Researcher: A phenylalanine sits in a loop of our target, a Prochlorococcus protein annotated as a pollen allergen, close to a proline and an isoleucine. The binder is a helical miniprotein of 84 residues.

The target sequence is: MKIFSNLFYFYLSFLLFILNFASYSYAIGNVEWVLLKENDDGKEWLDKGSIKPLPNGEISVLTKFFKNPTNSDDDGELSLYVMRINCNEKKFKDTSINGIPQFNSKWQTSNNDELIDVVIENSCSEFINNG

The starting binder is: SPLINKLVKFIKKNLGLTDEEAEDLERRLEKASSKEEMAEAISNFLKGSKNPKAQFMYEEWAAIARSPENAELLLEYVIDKVNQ

How do the two meet?

Modeller: The structures and outcomes I describe are computed rather than measured, so real binding may differ. That phenylalanine is the target's Phe103, which forms a hydrophobic patch with Ile100 and Pro101. The binder's helices cover this patch and the target strands carrying Leu80, Val82, Thr95 and Ser96. From a binder loop, Arg66 makes a salt bridge to target Asp47.

Researcher: Take that binder as the incumbent, the best design so far, on which each substitution is made. Where does lysine 53 to alanine land relative to it?

Modeller: Below it, in the prediction. Lys53, in the fourth helix, lies against target Phe103. Alanine still touches the ring, but the binder shifts. Lysine's long hydrocarbon stem may support that contact better than a methyl group can, and the incumbent keeps it.

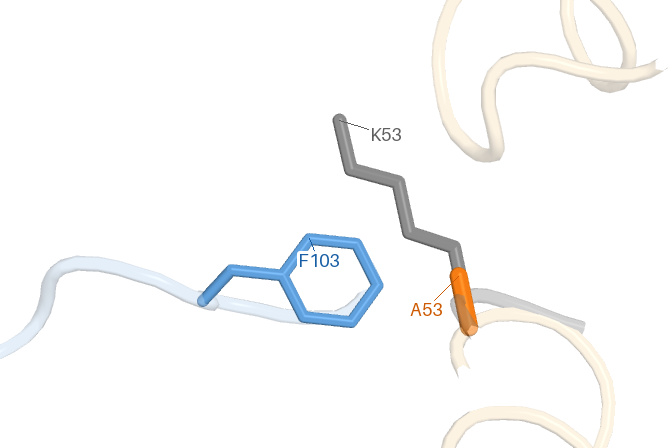
Lysine 53 to alanine beside target Phe103, with the old side chain in gray, the new one in orange and target residues in blue. The close-ups each come from a single predicted structure, whose polar contacts are dashed; a bond that most other predictions lack is treated as absent in the text.

Researcher: Good or bad for binding: isoleucine 64 to leucine?

Modeller: Very bad, as modelled. Both side chains reach from the fourth helix to target Leu62 and Val82, but with leucine the binder sits differently. The two are equal in size and branch at different carbons, which suggests that shape matters on this surface.

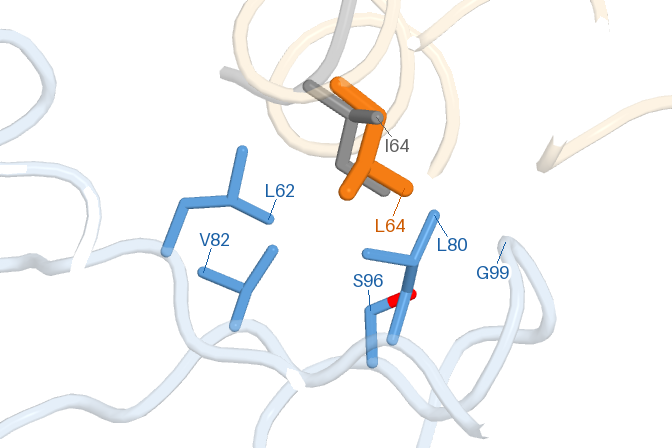
Isoleucine 64 to leucine, with target Leu62, Leu80 and Val82.

Researcher: Give a verdict on alanine 63 to threonine: tighter, looser or the same?

Modeller: Much tighter, by prediction. Ala63, in the fourth helix, only grazes target Leu62 and Val82, whereas threonine rests against Val82. The binder shifts, bringing its Ser67 onto target Val31 and costing Arg66 a hydrogen bond to the backbone of target Gly49. The larger, branched side chain probably fills space that alanine leaves open. This variant becomes the incumbent.

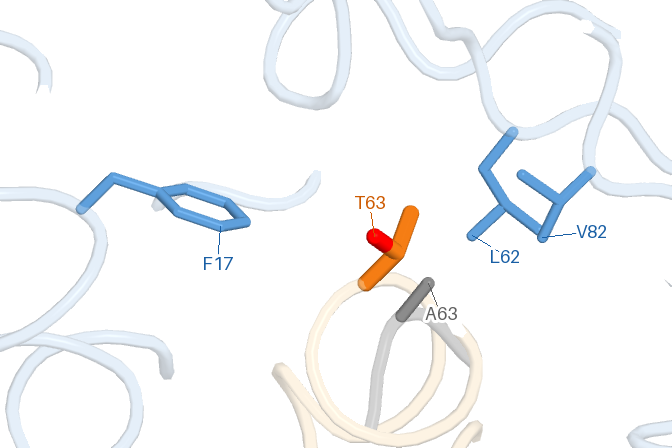
Alanine 63 to threonine, with target Phe17, Leu62 and Val82.

Researcher: Where does methionine 57 to tyrosine land against that new incumbent?

Modeller: It is predicted to fall far below. This fourth-helix position stays against target Pro101, and tyrosine adds a hydrogen bond to the backbone of target Gly99, which binder Leu74 now touches too. But binder Trp61 loses its own bond to that backbone, and Glu60 loses one to target Ser96. Accommodating the rigid ring seems to disturb its neighbours.

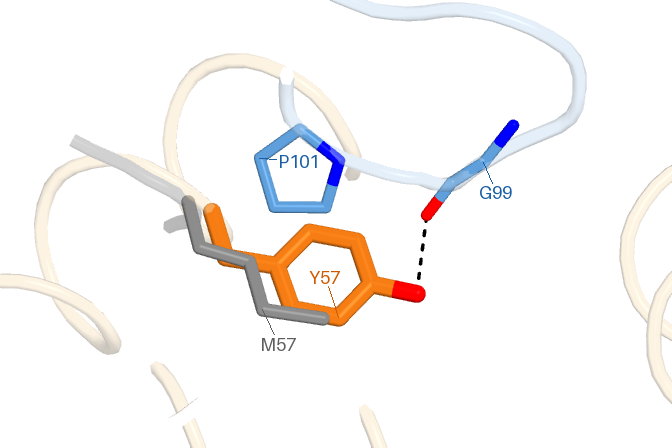
Methionine 57 to tyrosine, with target Gly99 and Pro101.

Researcher: Is glutamate 60 to serine good or bad for binding?

Modeller: Bad, the prediction says. From the fourth helix, Glu60 touches target Val82 and hydrogen-bonds to Thr95 and Ser96, including the latter's backbone. Serine retains only the Val82 contact, presumably being too short to reach the polar partners. Binder Trp61, Thr63 and Ser67 also lose contacts, although Phe56 gains one with target Gln102.

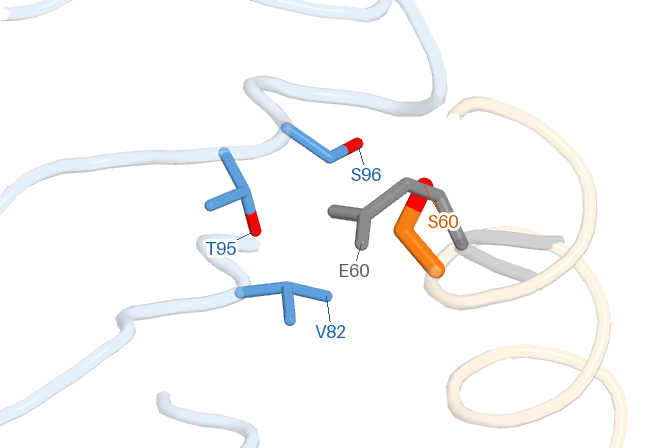
Glutamate 60 to serine, with target Val82, Thr95 and Ser96.

Researcher: Tighter, looser or the same with serine 67 to leucine?

Modeller: Far looser, as computed. Either residue in this binder loop touches target Val31. With leucine, Arg66 regains its bond to target Gly49, but Thr63 leaves target Val82 and Tyr77 loses its hydrogen bond to the backbone of target Leu78. The extra bulk may nudge the adjoining helices out of place.

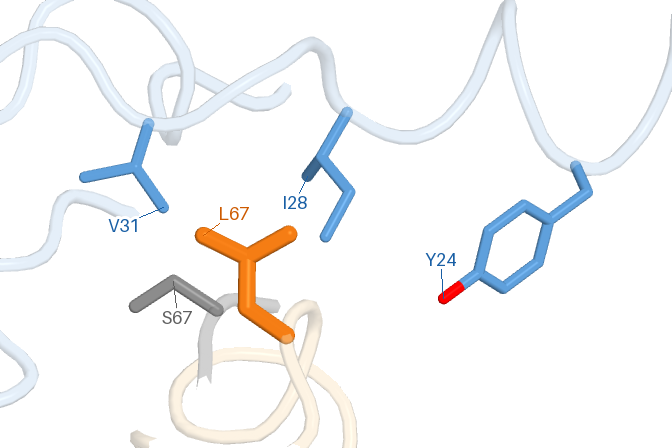
Serine 67 to leucine, with target Tyr24, Ile28 and Val31.

Researcher: Where does asparagine 14 to leucine stand relative to the incumbent?

Modeller: Above it, in the prediction. Asn14, in the first helix, hardly reaches target Ile100 and Phe103, while leucine settles against both. A nonpolar side chain plausibly suits this hydrophobic patch better than an amide, which needs hydrogen-bond partners when buried. Leu14 is carried forward with Thr63.

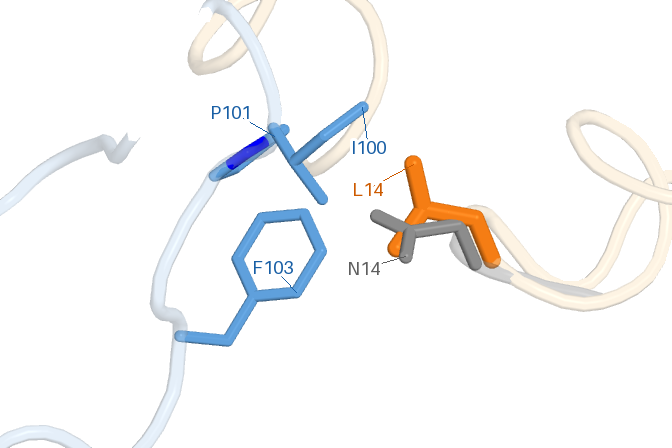
Asparagine 14 to leucine, with target Ile100, Pro101 and Phe103.

Researcher: Good or bad for binding: tyrosine 77 to leucine?

Modeller: Good, as modelled. Leucine keeps this fifth-helix position against target Leu80 and Asn98, giving up tyrosine's contact and backbone hydrogen bond with Leu78. Binder Leu73 now meets that Leu78 and Asn70 reaches target Val31, though Leu15 leaves target Phe103. Removing the ring may let the helix seat more comfortably. Leu77 joins the incumbent.

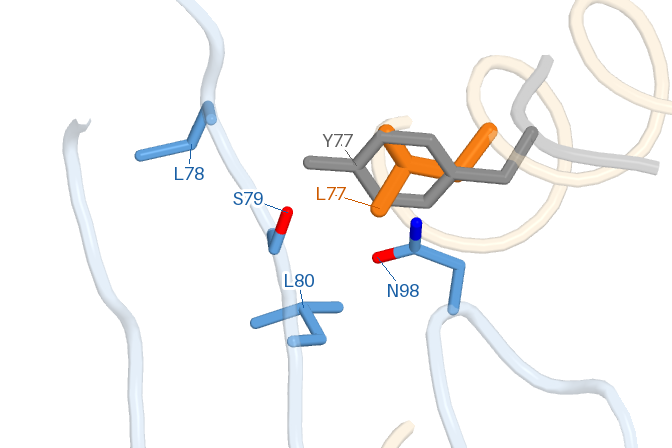
Tyrosine 77 to leucine, with target Leu78, Leu80 and Asn98.

Researcher: What is the verdict on leucine 75 to methionine?

Modeller: About the same predicted binding. Neither side chain at this fifth-helix position makes lasting contact with the target. A salt bridge appears between binder Glu59 and target Lys52, without evident benefit, so Leu75 stays.

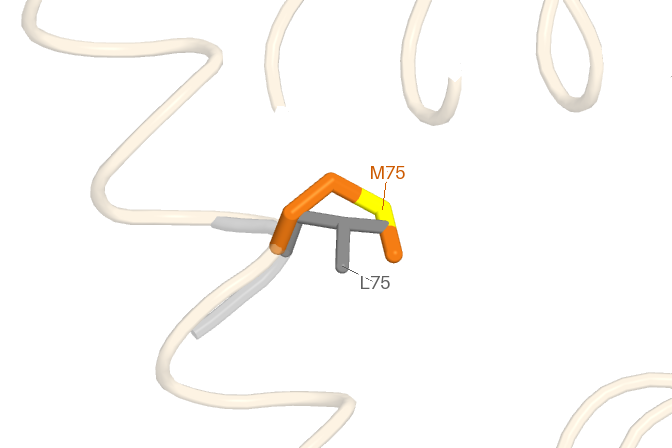
Leucine 75 to methionine, with no target residue close enough to be drawn.

Researcher: Where does the serine 67 to aspartate variant land?

Modeller: Below the incumbent, by prediction. Aspartate keeps the loop's contact with target Val31 and adds a hydrogen bond to Trp33. Other contacts reshuffle: binder Leu15 regains target Phe103, for example, while Thr63 loses target Val82 and Leu14 loses target Pro101. Leucine at 67 also separates Thr63 from Val82, so the position may simply need to be small.

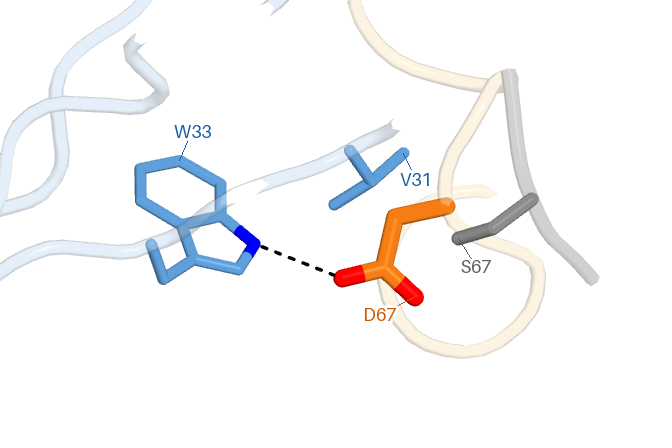
Serine 67 to aspartate, with target Val31 and Trp33.

Researcher: Is phenylalanine 56 to leucine good or bad for binding?

Modeller: Neither, as computed. Phe56, in the fourth helix, spans target Thr95, Pro101 and Phe103, and leucine reaches only Phe103. Binder Leu14 also parts from Pro101, and Glu60 loses its bond to the backbone of target Ser96. The contacts do not explain why this costs so little. The incumbent is unchanged.

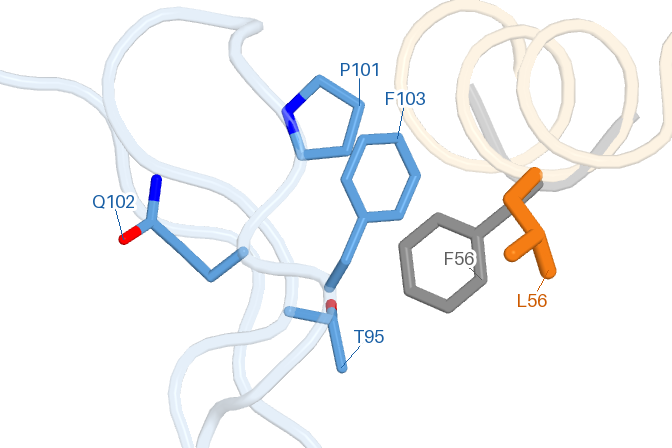
Phenylalanine 56 to leucine, with target Thr95, Pro101 and Phe103.

Researcher: Give a verdict on leucine 74 to phenylalanine: tighter, looser or the same?

Modeller: It is expected to be much looser. Leu74, in the fifth helix, just brushes target Leu80, Asn98 and Gly99. Phenylalanine instead meets target Phe17, and contacts appear elsewhere, including binder Val78 with target Ile100. Those gains do not account for the result, though the ring may be too bulky here.

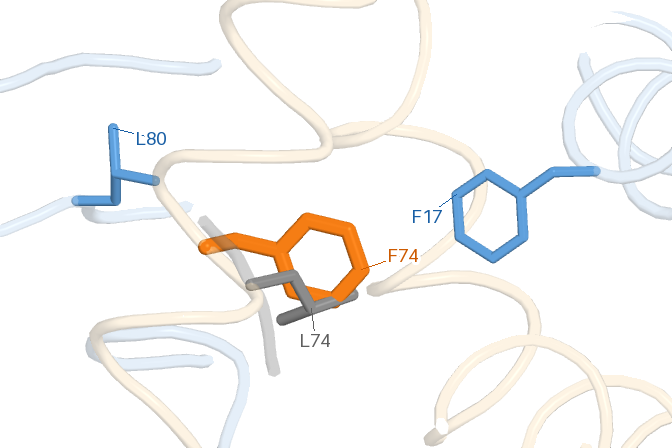
Leucine 74 to phenylalanine, with the old binder overlaid on the new pose beside target Phe17 and Leu80.

Researcher: Where does asparagine 70 to glutamine land relative to the incumbent?

Modeller: On par, in the prediction. Asn70, in the fifth helix, touches target Val31 and hydrogen-bonds to Trp33. Glutamine does both and also leans on the Trp33 side chain, while binder Ser67 loses Val31. Either amide appears to serve, and Asn70 remains.

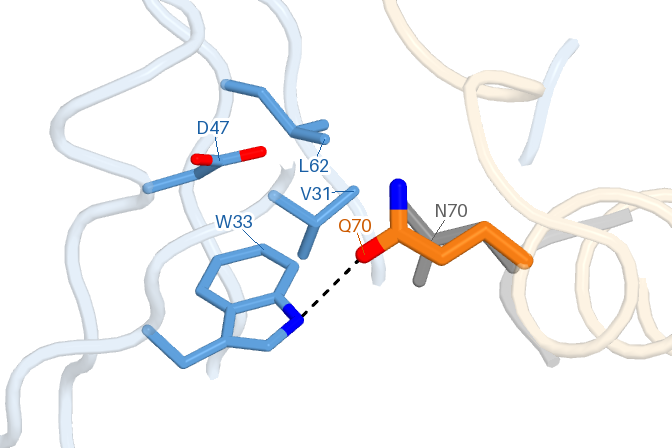
Asparagine 70 to glutamine, with target Val31, Trp33, Asp47 and Leu62.

Researcher: Good or bad for binding: phenylalanine 56 to glutamate?

Modeller: Neither good nor bad, as modelled. Like leucine, glutamate holds on to target Phe103 alone, with the same losses at binder Leu14 and Glu60. Binder Glu59 also pairs with target Lys52. Since such different replacements are tolerated, the aromatic ring looks dispensable, but the incumbent keeps it.

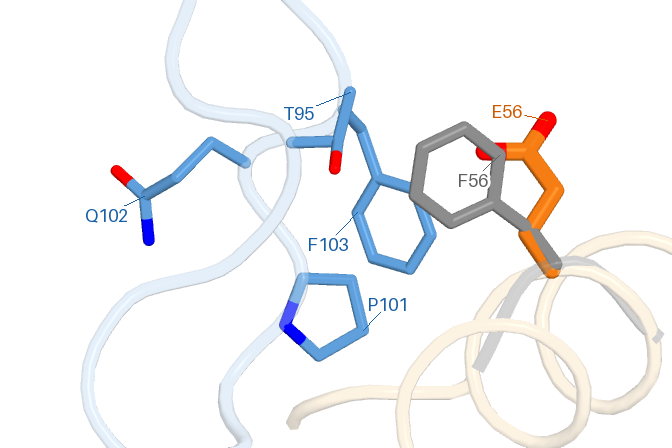
Phenylalanine 56 to glutamate, with target Thr95, Pro101 and Phe103.

Researcher: Tighter, looser or the same with alanine 65 to isoleucine?

Modeller: Much the same, by prediction. This loop position has no persistent target contact with either residue, so the added hydrocarbon presumably has nothing to engage. Ala65 stays.

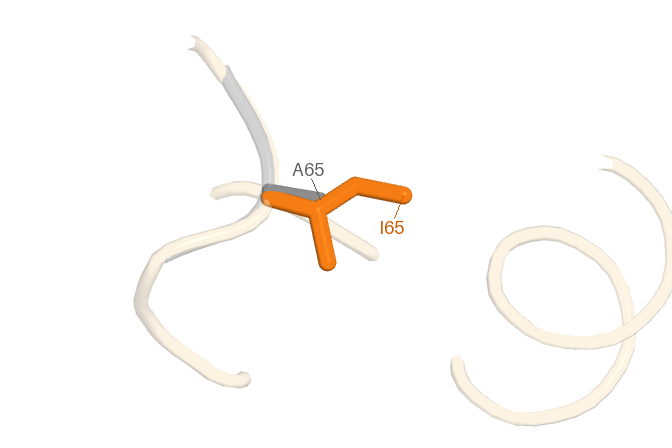
Alanine 65 to isoleucine, with no target residue near enough to show.

Researcher: Where does aspartate 19 to glutamate land?

Modeller: Level with the incumbent, as computed. The substitution preserves the charge at a second-helix position that stays off the interface before and after. It is not carried forward.

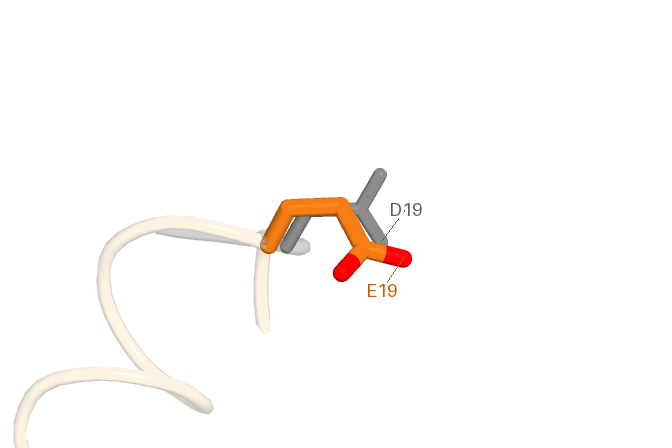
Aspartate 19 to glutamate, with no target residue close enough to appear.

Researcher: Is leucine 77 to lysine good or bad for binding?

Modeller: Neither, the prediction says. Lysine keeps the contact with target Asn98 and trades the one with Leu80 for a hydrogen bond to the backbone of Leu78. Leucine's advantage over tyrosine may therefore owe more to losing the ring than to being nonpolar. Leu77 is retained.

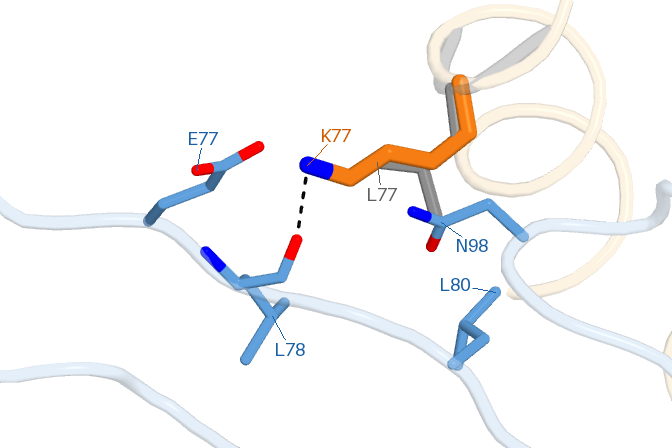
Leucine 77 to lysine, with target Leu78, Leu80 and Asn98.

Researcher: Which design is best overall?

Modeller: The one combining alanine 63 to threonine, asparagine 14 to leucine and tyrosine 77 to leucine. It is predicted to bind far better than the start, and its interface is modelled with confidence.

Its sequence is: SPLINKLVKFIKKLLGLTDEEAEDLERRLEKASSKEEMAEAISNFLKGSKNPKAQFMYEEWATIARSPENAELLLELVIDKVNQ

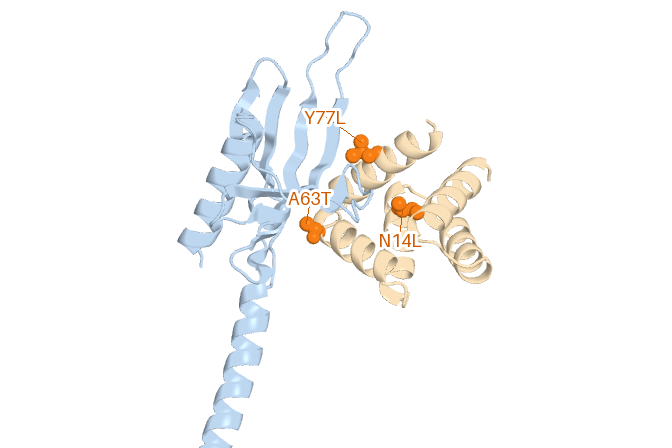
The whole final complex, with the target in pale blue, the binder in pale orange and the side chains that differ from the start as orange spheres.

Researcher: What does this target want from a binder?

Modeller: The predictions favor well-fitted, medium-sized side chains on its hydrophobic surfaces: threonine at binder position 63 and isoleucine at 64 against target Val82, and leucine at 14 against target Ile100, Pro101 and Phe103. At binder position 77, beside target Asn98, they prefer leucine to tyrosine and accept lysine equally.

They also favor keeping the binder's long Lys53 on target Phe103, flexible Met57 on target Pro101, small Ser67 by target Val31, and Glu60 within hydrogen-bonding reach of target Thr95 and Ser96. Binder position 70 takes either amide, and 56 tolerates quite different chemistry. The binder's Phe10, Trp61 and Arg66 also sit in the interface, although no variant tests them directly.

The predictions argue against aromatic rings at 57 and 74, larger residues at 67, shortened side chains at 53 and 60, and altered branching at 64. A new hydrogen bond is not enough to recommend a substitution, especially when neighbouring residues lose their contacts in the exchange.